# Mutations of a nanobody modelled against a RimI-like acetylase

Target, a ribosomal protein S18 acetylase RimI-like enzyme from Pedobacter (possibly a single domain): MFYNQFSDIGMATAFIGERLQHNESIIFLAINQDTEQPVGFTQLYPKYSSIRLDKNWILNDLYVAEDYRKQGIGRKLIKTVMDFARTKGSTFVQLETAIDNFTAQQLYESIGFVKQQNDEDFFLYKIALNS

Starting nanobody: QVQLQQSGGGLVQAGGSLRLSCAASGRSVSKYTMGWFRQAPGKEREFVGGIEGFNGRTTYADSVRGRFTISRDDAKATVYLQMNSLKPEDTAVYYCATSTMSFPFFSESVFDIWGQGTQVTVSS

A model of the two together, with the target as the first chain:
Amino acid sequence: MFYNQFSDIGMATAFIGERLQHNESIIFLAINQDTEQPVGFTQLYPKYSSIRLDKNWILNDLYVAEDYRKQGIGRKLIKTVMDFARTKGSTFVQLETAIDNFTAQQLYESIGFVKQQNDEDFFLYKIALNS
Amino acid sequence: QVQLQQSGGGLVQAGGSLRLSCAASGRSVSKYTMGWFRQAPGKEREFVGGIEGFNGRTTYADSVRGRFTISRDDAKATVYLQMNSLKPEDTAVYYCATSTMSFPFFSESVFDIWGQGTQVTVSS
Repeated sequence: MFYNQFSDIGMATAFIGERLQHNESIIFLAINQDTEQPVGFTQLYPKYSSIRLDKNWILNDLYVAEDYRKQGIGRKLIKTVMDFARTKGSTFVQLETAIDNFTAQQLYESIGFVKQQNDEDFFLYKIALNS
Repeated sequence: QVQLQQSGGGLVQAGGSLRLSCAASGRSVSKYTMGWFRQAPGKEREFVGGIEGFNGRTTYADSVRGRFTISRDDAKATVYLQMNSLKPEDTAVYYCATSTMSFPFFSESVFDIWGQGTQVTVSS
């Protein structure tokens, strides 16, 4: 019951990965422990390959509330996603970002994401989880 | 600002017990998610166990499950690691850690406030 109550957010973080994936997406929250308010989130979608017979993850949304930016919260959210994906036996996480979103590109590259091919508007990035 | 002061380490025979303490200054630890980590000589730091700030739920690494227990005393702003049935491979420097932000997984990278470390040595 408590996953739907942001004011009780400490309880929500323990169960997010298990309870919200009924729609094949998972939301991870970052919570200020003094105020008990959510300050950022990210969303994952599964990526399946029938050729490789494996399951990996697409990191979709990454948001940090304006007052909390530049405090490493985005990096910590991404690291949490990577650790979660490792527990599921996955070998990589991927994402896309706009070719002109230099701040996001810098963040992903600093974590160890590797730029792949790009199309006209977006770069595809991947990070291997088996290191 | 939260600072963490550790105590309780030492030398113990295999099969013995120790209790480590992690005292927080400035704020109640009952609001903060706390983790315990350890680093043996020549090895990378590894997760031992943690306690969630809001709900008190504990999580343990497989290597210590059933032998180690985390508890807290809100009146003393202290988190404890009770270590029973100690083995020589438990020899390490033990660290407690916390953050002002909570994340849904006990990853070393989400903790930015660290205790000074406490040596635990288990002799065979």

The site comprised a helical surface of the target (including I73, K76, L77, T80 and D83), neighbouring strand residues (including F28–N32), and the loop residues Q33 and D34. The nanobody met it mainly through CDR3, with CDR1 beside the loop. Both chains are numbered sequentially, without an antibody numbering scheme.

All structures and binding outcomes were computed, not measured. Each variant was made from the running best and compared with it, and a mutation was carried forward only where stated.

## E52Y

E52Y, in the binder's CDR2, was expected to leave affinity intact. The glutamate had no stable partner, whereas the tyrosine lay against target D8 and G10. This added contact brought no evident benefit.

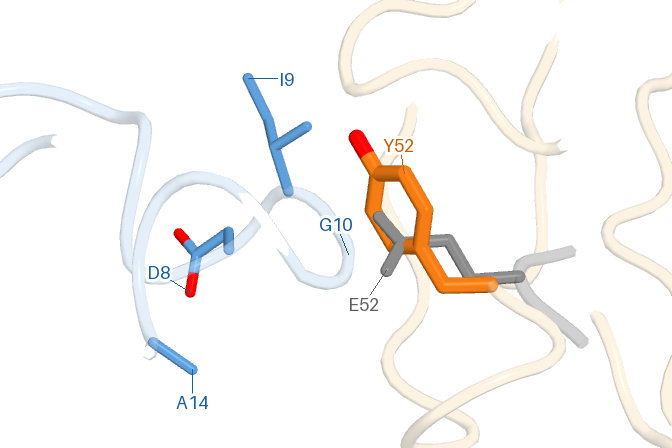
E52Y near target D8 and G10, with the old side chain gray, the new one orange and target residues blue. The close-ups each come from a single predicted structure, whose polar contacts are dashed; the description keeps to bonds found in a majority of the models.

## S102L

Predicted binding by the S102L variant trailed far behind that of the running best. This CDR3 serine had made a backbone hydrogen bond to the backbone of target I31 and rested against Q33. With leucine, no reliable binding arrangement emerged. A branched hydrophobic group may have suited these partly polar surroundings poorly.

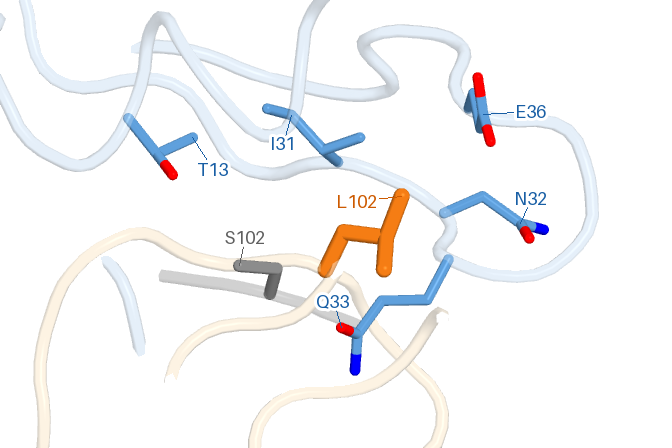
S102L, laid onto the earlier design's pose, near target I31, Q33 and E36.

## Y32F

The binder with Y32F was predicted to underperform the running best. The CDR1 tyrosine had hydrogen-bonded to target D34, while phenylalanine only grazed Q33. Since the two differ only by a hydroxyl, that bond probably mattered.

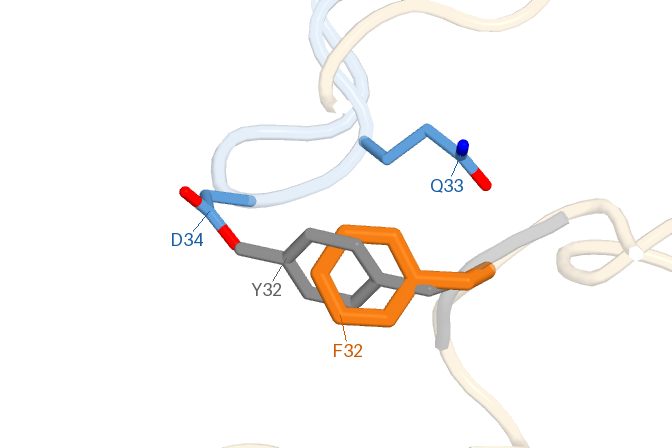
Y32F beside target Q33 and D34.

## S109Q

S109Q, in CDR3, was expected to preserve affinity. Glutamine kept the serine's contact with target K79 and added a hydrogen bond to it. Such bonds to flexible lysines often gain little over hydration, which may explain the result.

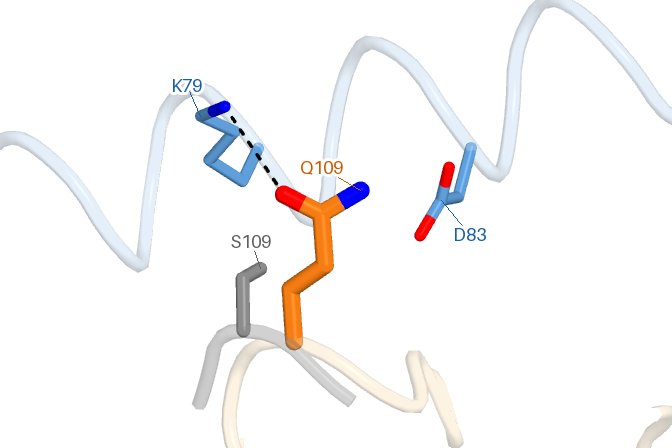
S109Q near target K79 and D83.

## V110I

Modelled binding by the V110I variant fell below that of the running best. The CDR3 valine had rested against K76 on the target helix, but the isoleucine variant could not be placed with confidence. The extra carbon may have crowded the contact.

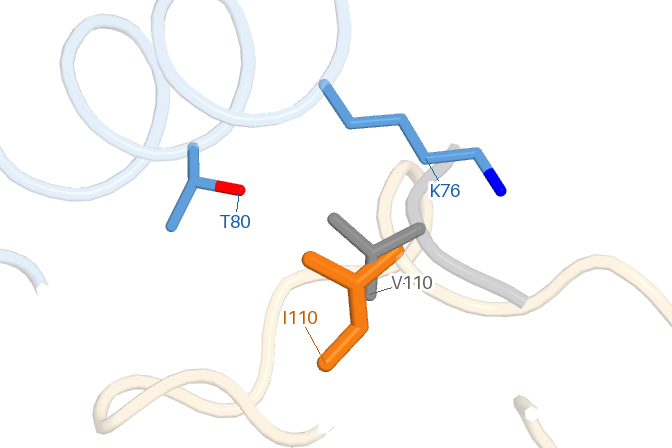
V110I near target K76 and T80.

## F103L

The binder with F103L was predicted to fall far short of the running best. This CDR3 phenylalanine had lain between strand and helix, against target A30, I73, K76 and L77. Leucine yielded no dependable model of the complex, suggesting that hydrophobicity alone could not replace the broad ring.

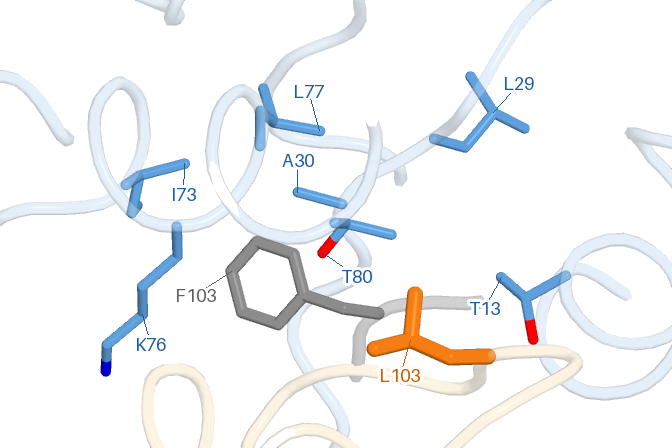
F103L, laid onto the earlier design's pose, among target A30, I73, K76 and L77.

## F54L

F54L, in CDR2, was expected to have little effect on affinity. Both side chains only brushed target E36, so the ring apparently contributed little in this design.

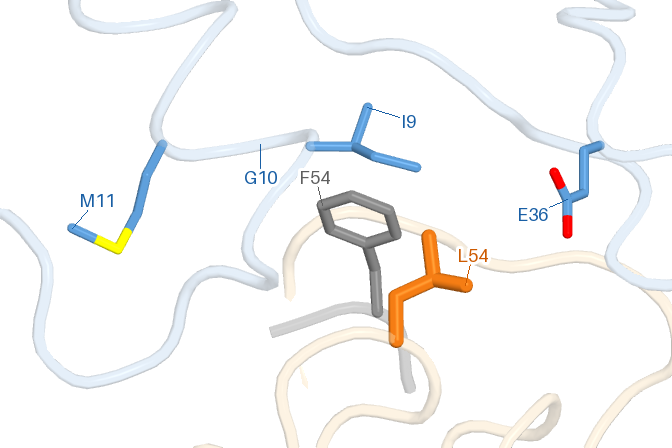
F54L near target M11 and E36.

## T33S

Predicted binding by the T33S variant resembled that of the running best. Like the CDR1 threonine, serine hydrogen-bonded to target Q33 through both backbone and side chain. The methyl group therefore appeared dispensable.

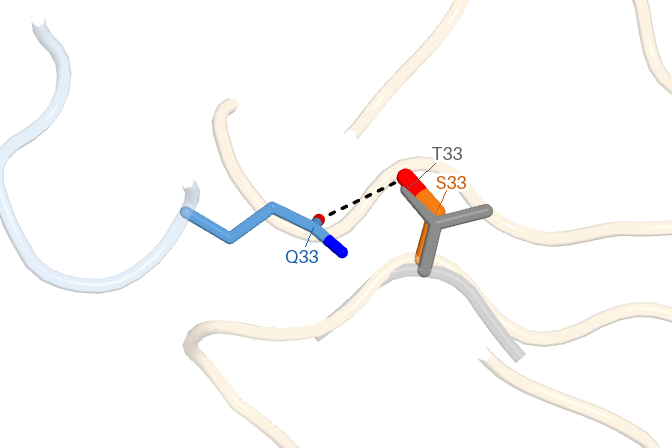
T33S beside target Q33.

## F105L

The binder with F105L was predicted to outbind the running best. In CDR3, phenylalanine had contacted target D83 and T87, whereas leucine settled against T80, D83 and F84. The smaller, nonplanar side chain plausibly fitted this face of the helix more closely. F105L was carried forward.

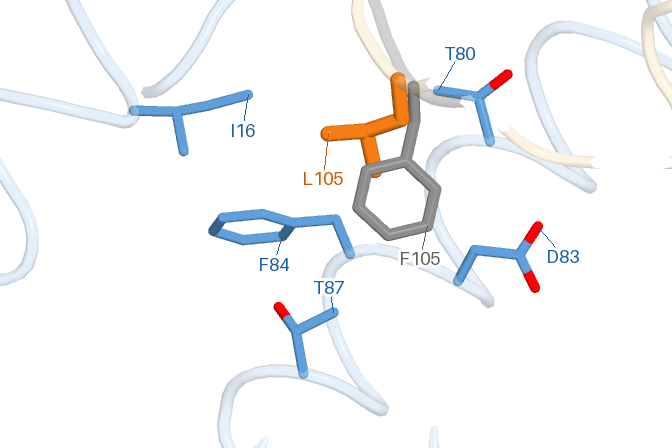
F105L among target T80, D83, F84 and T87.

## S102R

S102R was expected to raise affinity. Arginine retained the backbone bond to target I31 and the contact with Q33, while also lying along I31 and forming a salt bridge with E36. Unlike leucine, it offered a long stem ending in a positive charge, which probably suited the nearby carboxylate. S102R joined F105L in the running best.

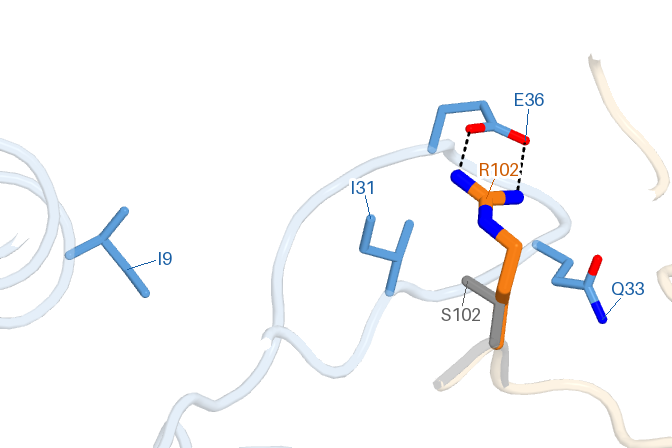
S102R near target I31, Q33 and E36.

## T98Y

Modelled binding by the T98Y variant lagged far behind that of the running best. The threonine, at the base of CDR3, had made only marginal contact with target Q33, and the tyrosine variant found no convincing placement. So slight a contact did not explain the loss, although a bulky ring could have disturbed the loop.

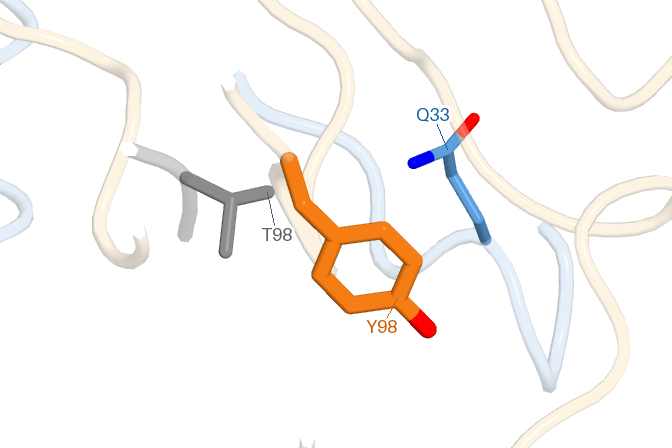
T98Y near target Q33.

## S107Y

The binder with S107Y was predicted to perform much worse than the running best. The CDR3 serine had hydrogen-bonded to target D83, whereas tyrosine merely leaned against it. Its hydroxyl was presumably held too far from the backbone to reproduce that bond.

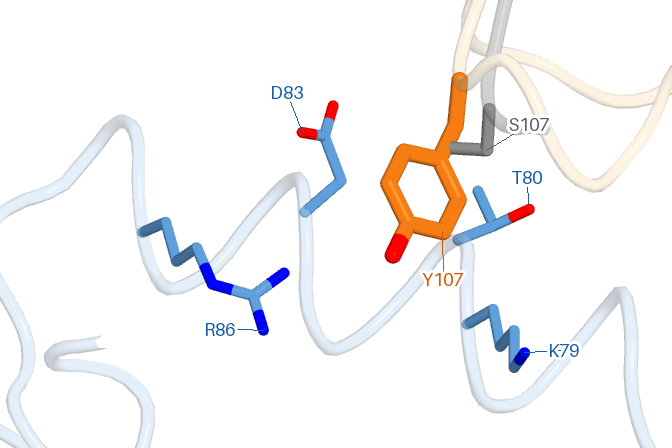
S107Y near target K79, D83 and R86.

## R102T

R102T was expected to lower affinity sharply. Threonine kept the backbone bond to target I31 and the contacts with I31 and Q33, but lost the salt bridge to E36. Binder F54 now lay against E36, without evident compensation. The comparison pointed to arginine's charged tip as an important feature.

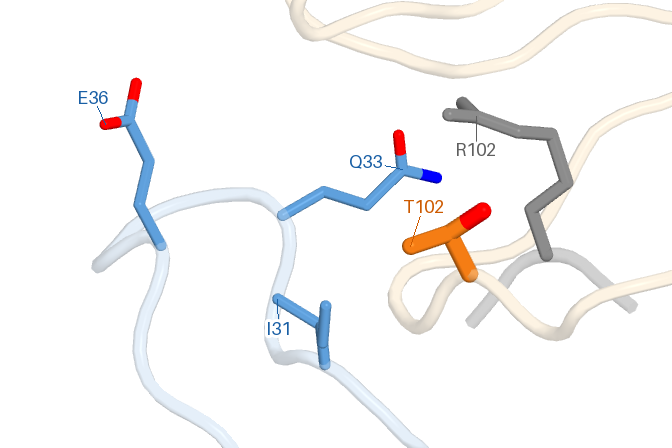
R102T near target I31, Q33 and E36.

## T100F

Predicted binding by the T100F variant surpassed that of the running best. The CDR3 threonine had made a backbone-to-backbone hydrogen bond with target Q33, which phenylalanine scarcely reached. However, the binder shifted on the target: its K31 gained packing and a salt bridge with target D34, and its F54 came against E36. The benefit thus seemed indirect, arising from repositioning. T100F was carried forward with F105L and S102R.

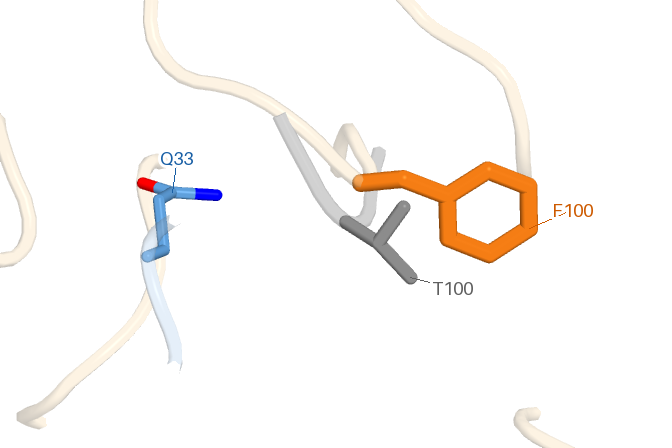
T100F near target Q33.

## P104M

The binder with P104M was predicted to underperform the running best by a wide margin. The CDR3 proline had rested on target F28; methionine touched both F28 and L29, and the binder shifted. The added contact did not account for the decline, which may have reflected loss of proline's restraint on the loop.

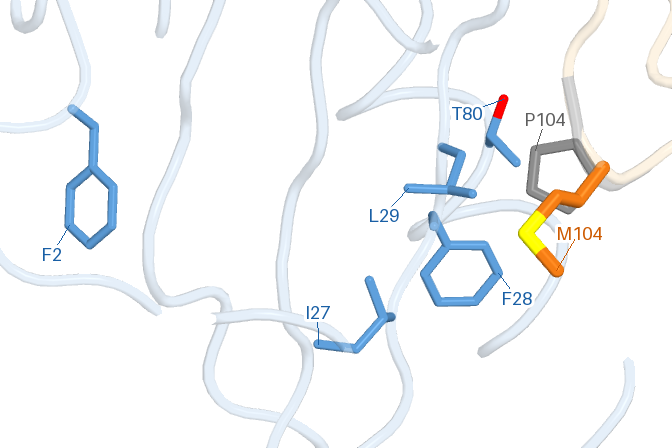
P104M near target F28 and L29.

## R102S

R102S, restoring the original serine, was expected to lower affinity. The backbone bond to target I31 and the contact with Q33 survived, and binder P104 regained contact with target T80, but the packing against I31 and the E36 salt bridge disappeared. This again supported a role for the charge. The contacts did not explain why threonine had cost more in the earlier background.

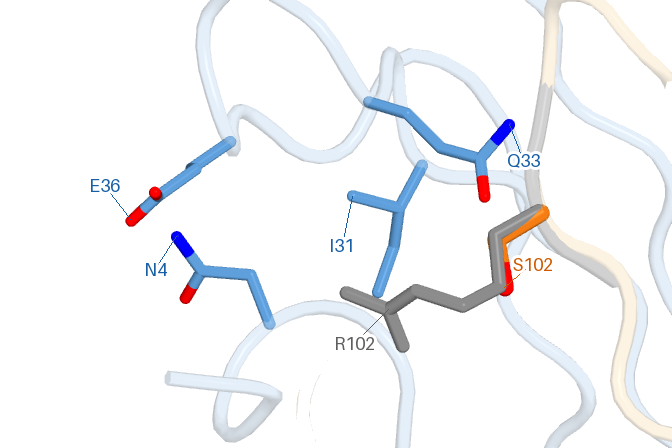
R102S near target I31, Q33 and E36.

## R57V

Modelled binding by the R57V variant was similar to that of the running best. Neither residue at this CDR2 position made a lasting contact with the target, consistent with its tolerating changes in both size and charge.

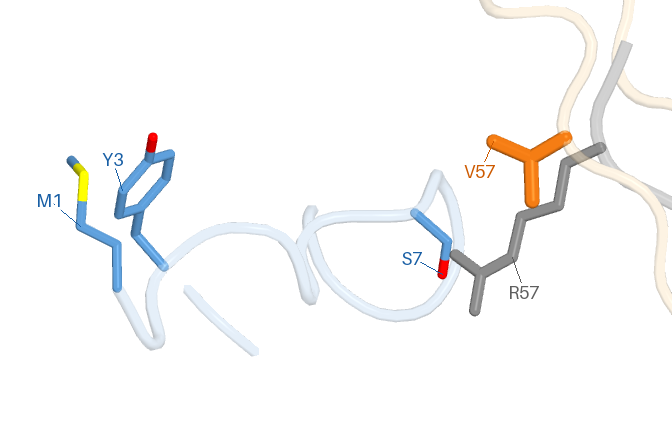
R57V with target M1, Y3 and S7.

## F103L with F100, R102 and L105

In this later background, the binder with F103L was again predicted to fall well below the running best. Leucine kept the ring's contacts with target A30 and L77 but lost K76. Binder K31 also lost its salt bridge to target D34, and binder M101 its contact with target I31, although binder F100 gained a backbone bond to target Q33. The ring may therefore have helped to position the wider interface.

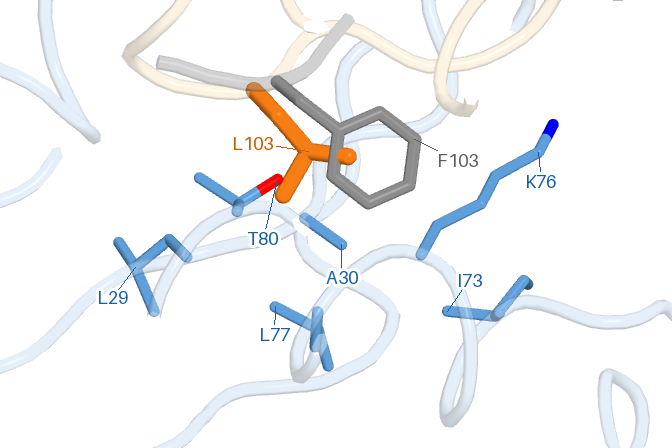
F103L among target A30, K76 and L77.

## The final design

The best design overall combined T100F, S102R and F105L. It was predicted to bind far better than the starting nanobody, although confidence in its modelled interface was only moderate.

Final sequence: QVQLQQSGGGLVQAGGSLRLSCAASGRSVSKYTMGWFRQAPGKEREFVGGIEGFNGRTTYADSVRGRFTISRDDAKATVYLQMNSLKPEDTAVYYCATSFMRFPLFSESVFDIWGQGTQVTVSS

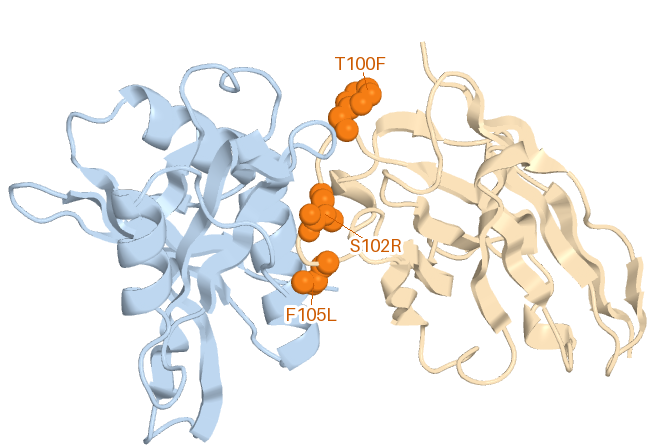
The final complex, with the target pale blue, the binder pale orange and the side chains differing from the start as orange spheres.

## What the target asked of a binder

The predictions favored a largely hydrophobic CDR3 core on the target's strand and helix: a phenylalanine ring at binder position 103 against A30, K76 and L77, proline at 104 on F28, and leucine at 105 against T80, D83 and F84. Binder M101, which contacted target I31, N32, Y68 and I73, was never varied.

Around this core, they favored polar groups matched to the target's acidic residues: arginine at 102 for E36, the tyrosine hydroxyl at 32 for D34, and a small hydrogen-bonding residue such as serine at 107 for D83. Threonine or serine at 33 served target Q33, and phenylalanine at 100 appeared to help by bringing binder K31 to target D34. The salt bridge from binder D112 to target K76 went untested.

The predictions argued against leucine at 103, methionine at 104, uncharged replacements for R102, removal of the Y32 hydroxyl, and larger side chains at 98, 107 and 110. Positions 52, 54, 57 and 109 tolerated the mutations tried, but even added contacts there brought no predicted gain.